The target is a DUF695 domain-containing protein from Hymenobacteraceae.

Target sequence: MKIEKLKMELGAPEYGWLPVKLTFGDFDLQFKASDVPANPIDQLITSLRNVIKGINTEVWWHLEPEGYYFEFERISDKYRFKISFEDSDNTQRKEFFELDGDFKSVILPIYRAIVKFIAQPHNPYNWPQTNKLEAEELVGLVKEIKTT

Starting binder sequence: MSEEEVRELEERLEELEEELEELRREFERMLEEGASLEEFDRLIQKVKALMVRVRALEAESGEAEEIRRRAKEVAKEVYELIRRIRRRMEELEQ

A model of the two together, with the target as the first chain:
Amino acid sequence: MKIEKLKMELGAPEYGWLPVKLTFGDFDLQFKASDVPANPIDQLITSLRNVIKGINTEVWWHLEPEGYYFEFERISDKYRFKISFEDSDNTQRKEFFELDGDFKSVILPIYRAIVKFIAQPHNPYNWPQTNKLEAEELVGLVKEIKTT
Amino acid sequence: MSEEEVRELEERLEELEEELEELRREFERMLEEGASLEEFDRLIQKVKALMVRVRALEAESGEAEEIRRRAKEVAKEVYELIRRIRRRMEELEQ
Repeated sequence: MKIEKLKMELGAPEYGWLPVKLTFGDFDLQFKASDVPANPIDQLITSLRNVIKGINTEVWWHLEPEGYYFEFERISDKYRFKISFEDSDNTQRKEFFELDGDFKSVILPIYRAIVKFIAQPHNPYNWPQTNKLEAEELVGLVKEIKTT
Repeated sequence: MSEEEVRELEERLEELEEELEELRREFERMLEEGASLEEFDRLIQKVKALMVRVRALEAESGEAEEIRRRAKEVAKEVYELIRRIRRRMEELEQ
């Protein structure tokens, strides 16, 4: 397991539930996330935009009523990605995954999943529309980093 | 928190509970009368908007633990209604 790559897959949403799969070596996390109270894809887009700019951020994946949190932190040119779980009482958040790496190993795999997801048409009964301006801004930021 | 502030939050919570019951009754009528997928979609959007307001009240409850506990209970009830509506919409599309 000396060359392990982060991979994120966003499935086809159905009636407000989005299948999410995240793998890194032997780590394999799968869940379905709700679009309530807020669209987690918009949160993910905003989180990547902000962490690239040095602002620590998180995404709340609501499972009704439990949740996962994806947390992003930037330290110089390195990124820290953490995953925590919060039970139905919402009283304690427990971390169970952490990955440190550069832009290419942490941010880019998640960015690619987002781009693939927003490129597909989604039935509005199944999933809310993505904020296109924020998505376009993220694309621009990633392109800038790749050319400098 | 003052007693007046607690009373105001309680009144708001009661209003949200009443709105939930109205939405439940609307759902039951739609089941009995046979509603379209579009009509259920409009209903679920109203229930989702109610959830946003319940969560906002929960956040505003601060130190008023009983109001916060009750707001969490209302949120669970709203999630259950969302699940029922989603299930019905899935059945109609199949």

All structures and binding changes below came from computational predictions, not measurements.

## Design 1: Y79R

Binder Tyr79, on helix 3, hydrogen-bonded to target His62 and rested against it and Glu64. Introducing Y79R brought a predicted decline in binding, and the starting design remained the current lead. The complex could not be modelled reliably. A flexible arginine may have been a poor substitute for the flat ring.

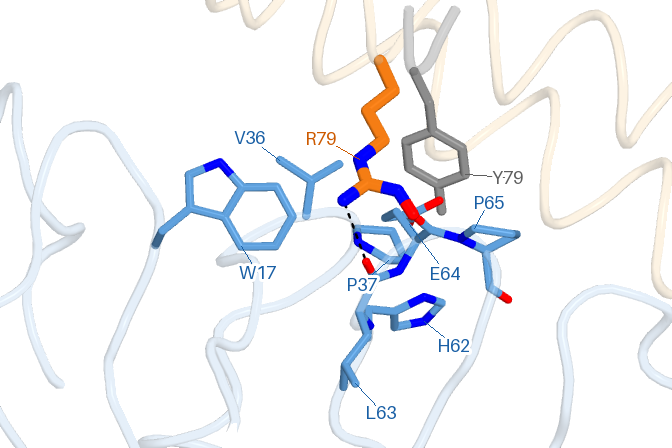
Y79R near target His62 and Glu64, with the old side chain gray, the new one orange and target residues blue. In every panel, a dashed line is a polar contact in that particular model; some don't hold up in repeat predictions, and the text doesn't count them.

## Design 2: R12E and A71I

Neither binder Arg12 (helix 1) nor Ala71 (helix 3) consistently touched the target. Under the R12E/A71I variant, the predicted interaction was strongly disfavoured, and both substitutions were dropped. No dependable binding mode emerged. The contacts offered no explanation, though either change might have disturbed the binder's fold.

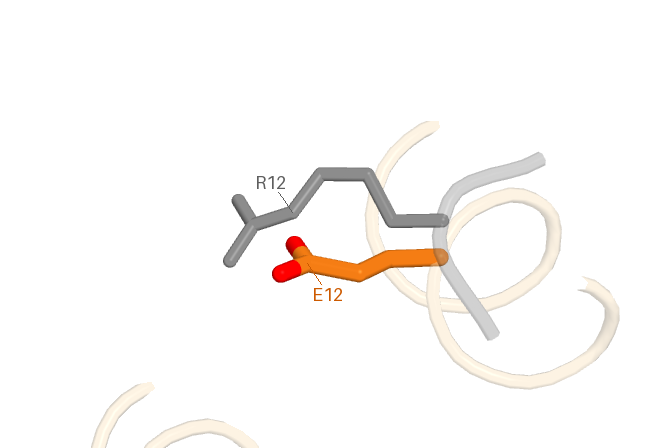
R12E, with no target residue close enough to be drawn.

## Design 3: E38Q and R86H

Binder Glu38 (helix 2) grazed target Tyr125. Binder Arg86 (helix 3) hydrogen-bonded to the target's Ser34 and Tyr15–Gly16 backbone, lay against Tyr15, Gly16 and Trp17, and formed salt bridges with Asp35 and Glu64.

When E38Q and R86H were examined together, predicted binding was essentially unaffected, and the current lead stood. Gln38 still grazed Tyr125, while His86 kept only the packing and backbone hydrogen bond with Tyr15. New contacts may have compensated: binder Lys76 met target Pro65, and binder Tyr79 hydrogen-bonded to the target's Val36 backbone.

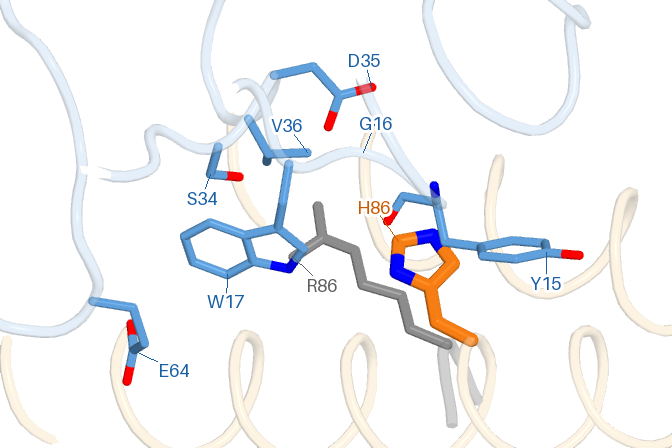
R86H among target Tyr15, Trp17, Ser34, Asp35 and Glu64.

## Design 4: R86V

Binder Arg86, with its hydrogen bonds and salt bridges to the target, was now replaced alone. R86V was a probable impairment in the model and was discarded. The binder's placement became uncertain. Unlike arginine or histidine, valine has no side-chain hydrogen-bond donor, which plausibly mattered beside the target's Tyr15 backbone.

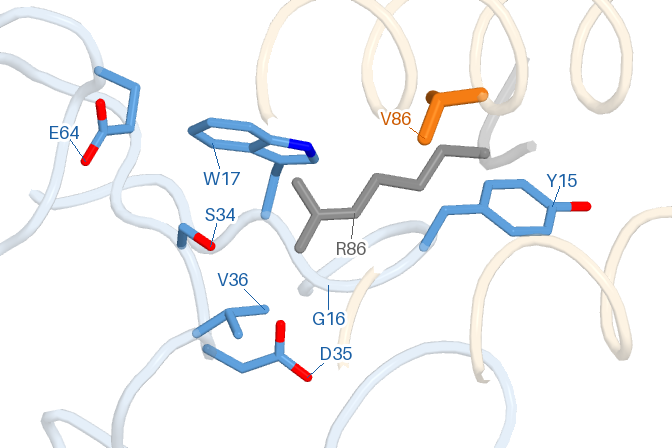
R86V near target Tyr15, Gly16, Asp35 and Glu64.

## Design 5: L37F and Y79Q

Binder Leu37 (helix 2) leaned on target Tyr125, and binder Tyr79 on target His62 and Glu64. Predicted binding strength for L37F/Y79Q was far lower than for the current lead, which was retained. No trustworthy complex was obtained. Added bulk at 37, loss of the ring at 79, or both could have been responsible.

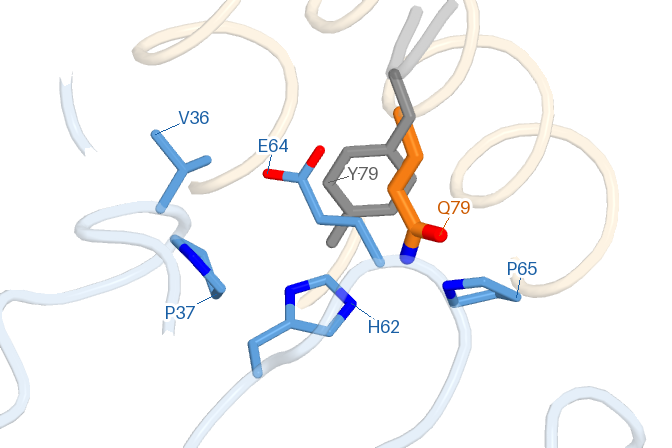
Y79Q near target Val36, His62 and Glu64.

## Design 6: D41F and R68F

Binder Asp41 (helix 2) sat against target Tyr125, while binder Arg68 (helix 3) had no regular partner on the target. Introducing D41F and R68F gave a predicted improvement in binding, and this became the current lead.

Phe41 covered target Pro124 as well as Tyr125, while Phe68 stayed out of contact. An aromatic ring should suit a proline–tyrosine surface better than a carboxylate does, but the substitutions were not tested separately.

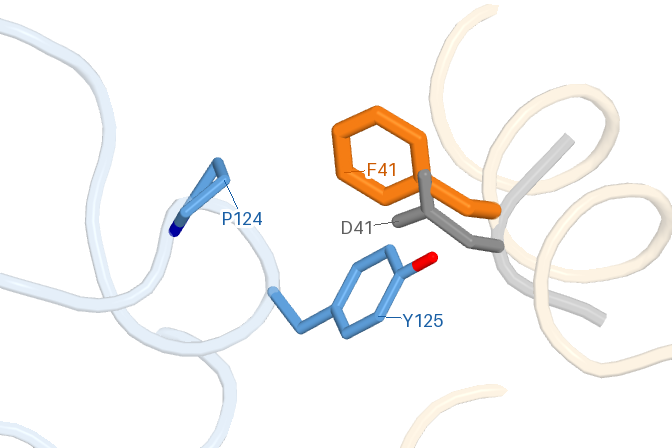
D41F beside target Pro124 and Tyr125.

## Design 7: E90L

Binder Glu90 (helix 3) lay against Tyr15 in a target loop. Under the E90L variant, the predicted interaction was practically unchanged, so Glu90 stayed. Leucine made the same contact, suggesting that extra hydrophobicity there offered little.

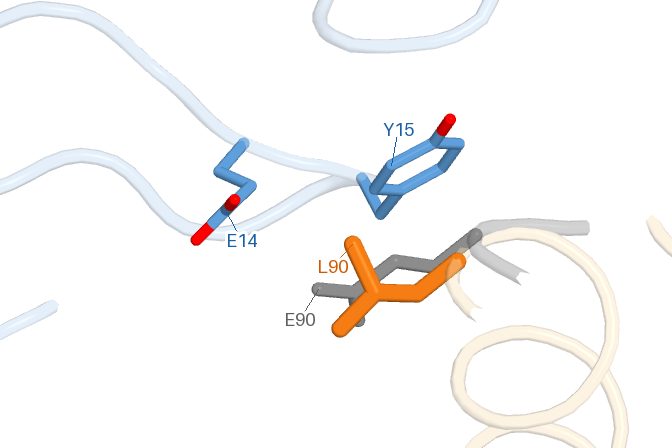
E90L beside target Glu14 and Tyr15.

## Design 8: K48L

Binder Lys48 (helix 2) formed a salt bridge with target Asp35 and packed against Val36. When K48L was examined, predicted binding was greatly diminished, and the substitution was rejected. The model found no convincing arrangement. Leucine could in principle pack against valine, but could not supply the charge that Asp35 apparently favoured.

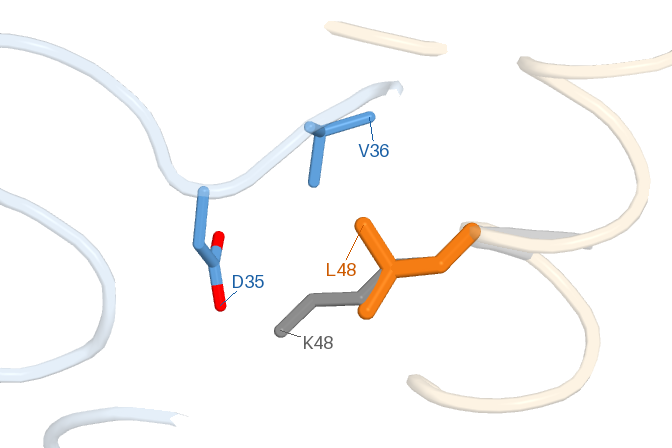
K48L laid onto the earlier design's pose, near target Asp35 and Val36.

## Design 9: Y79R on the new background

In the current lead, binder Tyr79 touched target Val36, His62 and Glu64 and hydrogen-bonded to His62. Y79R was a probable impairment in the model and was not kept.

Arg79 lay against target Glu64 and Pro65, losing Val36 and His62 without gaining a salt bridge. Binder Val52 picked up target Pro37, apparently too little to replace the ring's broad packing.

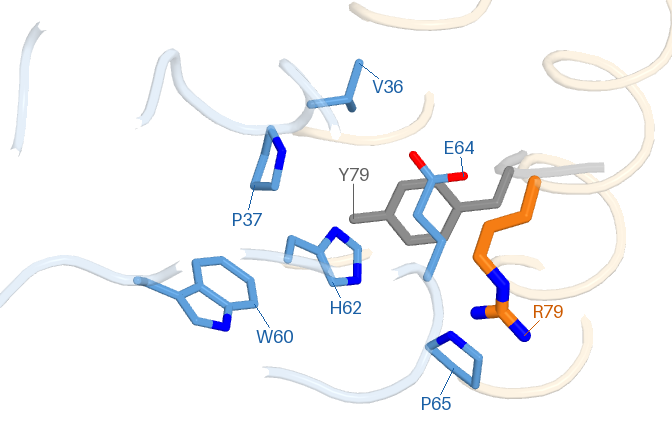
Y79R among target Val36, His62, Glu64 and Pro65.

## Design 10: R83I

Binder Arg83 (helix 3) formed a salt bridge with target Glu64. Predicted binding strength for R83I was lower than for the current lead, so the arginine stayed. Ile83 made no lasting target contact, presumably lacking both the reach and the charge to engage Glu64.

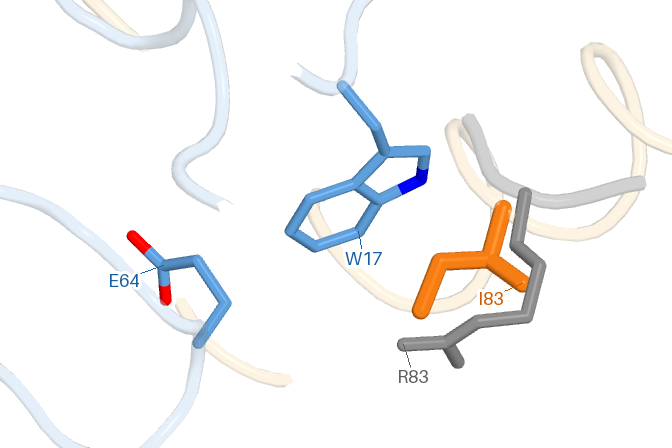
R83I near target Trp17 and Glu64.

## Design 11: L37W and E90M

Binder Leu37 and Glu90 rested on target Tyr125 and Tyr15, respectively. Introducing L37W and E90M brought a steep predicted decline in binding, and neither was carried forward. The complex was too uncertain to interpret. Since position 90 had tolerated leucine, the bulky tryptophan was the likelier cause, although it was not isolated.

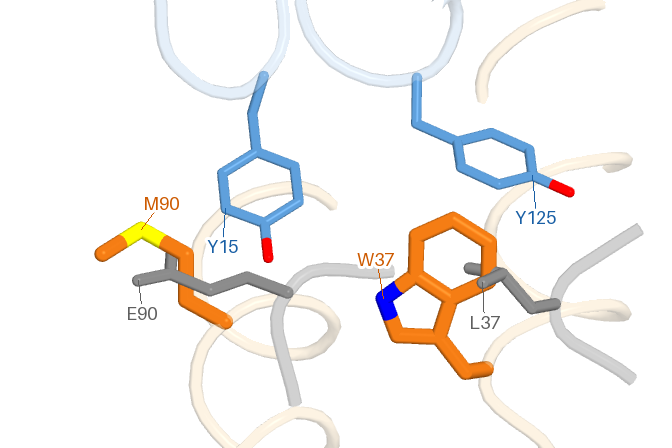
L37W and E90M near target Tyr15 and Tyr125.

## Design 12: L37Q

Binder Leu37, whose contact was target Tyr125, was next changed alone. Under the L37Q variant, the predicted interaction was favoured, making this the current lead.

Gln37 preserved the Tyr125 packing and added a hydrogen bond to target Tyr15. Its slender chain and polar tip seemed to serve both tyrosines in a way that leucine and the large aromatics could not.

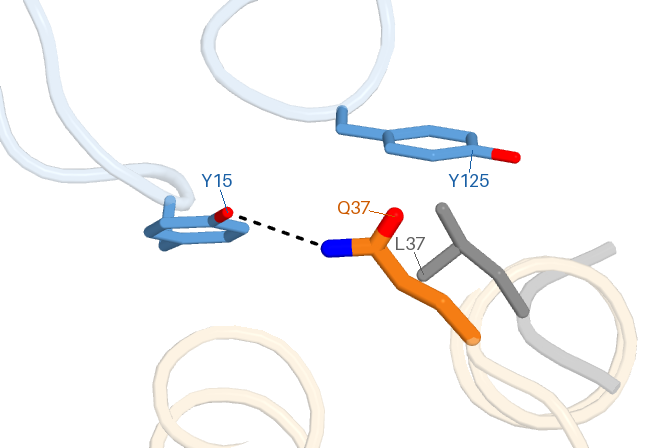
L37Q with target Tyr15 and Tyr125.

## Design 13: K48L and E93L

Binder Lys48 engaged target Asp35 and Val36, while binder Glu93 (helix 3) hydrogen-bonded to and lay against target Tyr15. When K48L and E93L were examined together, predicted binding was sharply diminished, and the current lead stood. No reliable complex emerged. K48L alone had behaved similarly, so little could be concluded about Leu93.

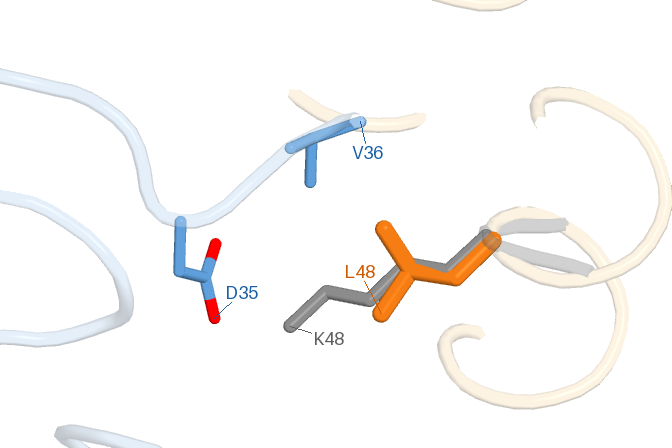
K48L laid onto the earlier design's pose, beside target Asp35 and Val36.

## Design 14: E90K and E93G

Binder Glu90 and Glu93 both touched target Tyr15, the latter also through a hydrogen bond. E90K with E93G was a probable improvement in the model, and the pair entered the current lead.

Lys90 kept the Tyr15 packing and formed a salt bridge with target Glu14, while Gly93 only brushed Tyr15. The new charge pair may have helped, as may removing acidic groups near Glu14, but the two contributions could not be separated.

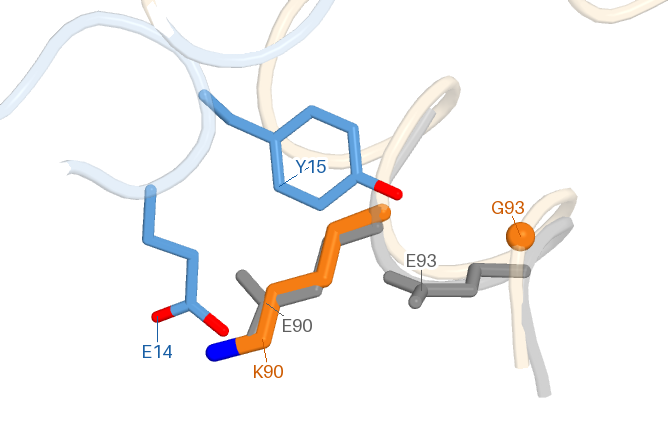
E90K and E93G near target Glu14 and Tyr15.

## Design 15: K48I

Binder Lys48 still paired with target Asp35 and touched Val36. Predicted binding strength for K48I was lower than for the current lead, and lysine was retained.

Ile48 kept the Val36 contact but not the salt bridge. Binder Arg86 also lost its hydrogen bonds to the target's Ser34 and Gly16 backbone, and its packing on Trp17. Together with K48L, this suggested that the lysine's charge helped seat the surrounding interface.

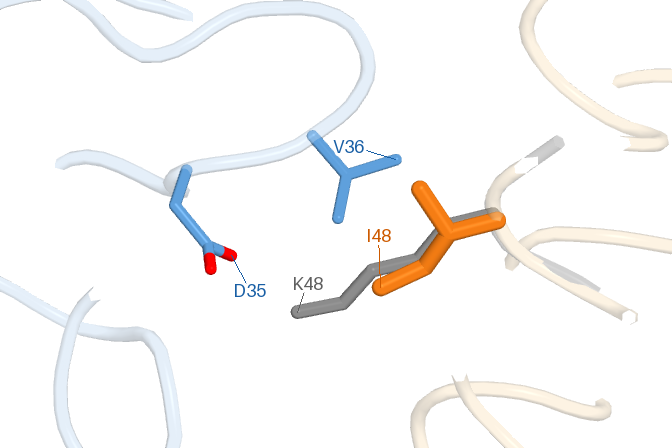
K48I beside target Asp35 and Val36.

## Design 16: F41H and R55A

On helix 2, binder Phe41 covered target Pro124 and Tyr125, and binder Arg55 lay against Trp60 on a target strand. Introducing F41H and R55A gave no appreciable shift in predicted binding, so the current lead was kept. His41 touched only Tyr125, and Ala55 lost contact with the target. The Pro124 and Trp60 contacts thus appeared dispensable.

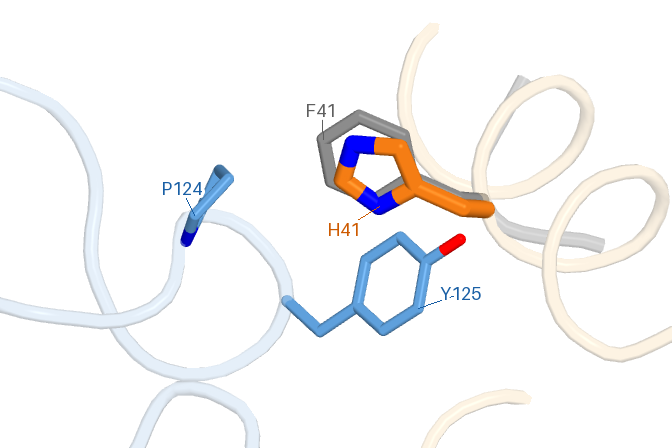
F41H beside target Pro124 and Tyr125.

## Design 17: M51A

Binder Met51 (helix 2) packed against target Val36. Under the M51A variant, the predicted interaction was favoured, and it became the current lead.

Ala51 only skimmed target Pro37, and binder Tyr79 lost its hydrogen bond to target His62. These contacts did not explain the gain, though a smaller side chain may have let the target loop settle closer.

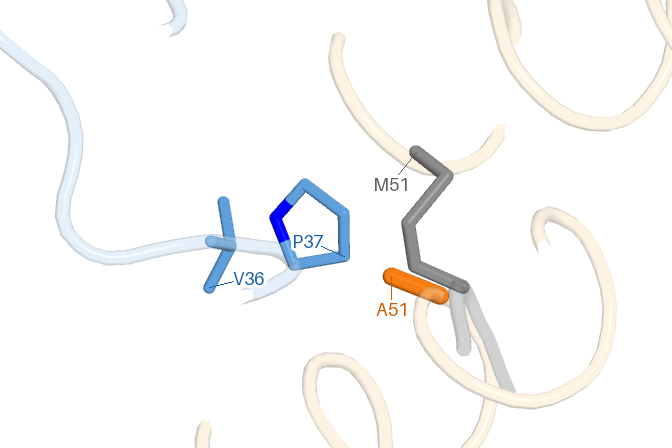
M51A near target Val36 and Pro37.

## What the predictions favoured

Design 17 was the best overall, with a confidently modelled interface and far better predicted binding than the start. It carried L37Q, D41F, M51A, R68F, E90K and E93G.

Final binder sequence: MSEEEVRELEERLEELEEELEELRREFERMLEEGASQEEFFRLIQKVKALAVRVRALEAESGEAEEIFRRAKEVAKEVYELIRRIRRRMKELGQ

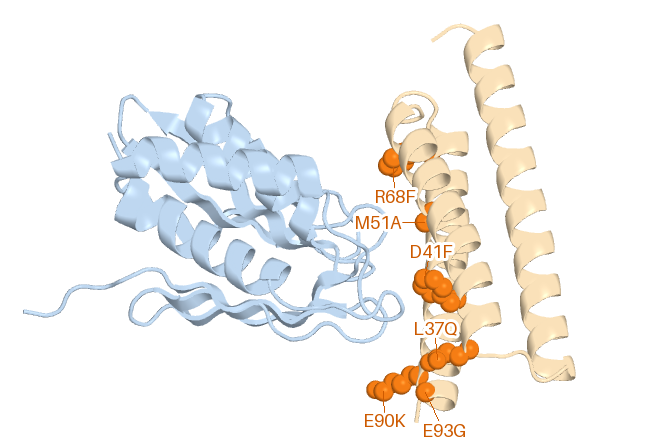
The final complex, with the target pale blue, the binder pale orange and side chains that differ from the start as orange spheres.

The predictions favoured positive side chains on binder helices 2 and 3 facing the target's acidic loop residues: Lys48 at Asp35, Arg83 at Glu64 and, less certainly, Lys90 at Glu14. Binder Arg86 linked Asp35 and Glu64 to the target's Tyr15–Gly16 backbone, although histidine was tolerated there alongside E38Q.

Around these charges, the model preferred a tyrosine at binder position 79, spread over target Val36, Pro37, His62 and Glu64, a small residue at 51, and a glutamine at 37 joining target Tyr15 and Tyr125. A ring at binder position 41 appeared to suit Tyr125. Binder Val52, Arg55 and Ile82 completed the packing on the target's Val36–Pro37 loop, and Met89 lay against Tyr15 and Tyr125.

The predictions argued against aliphatic replacements at binder positions 48, 83 and 86, against arginine at 79 and, on evidence from paired substitutions only, against large aromatics at 37.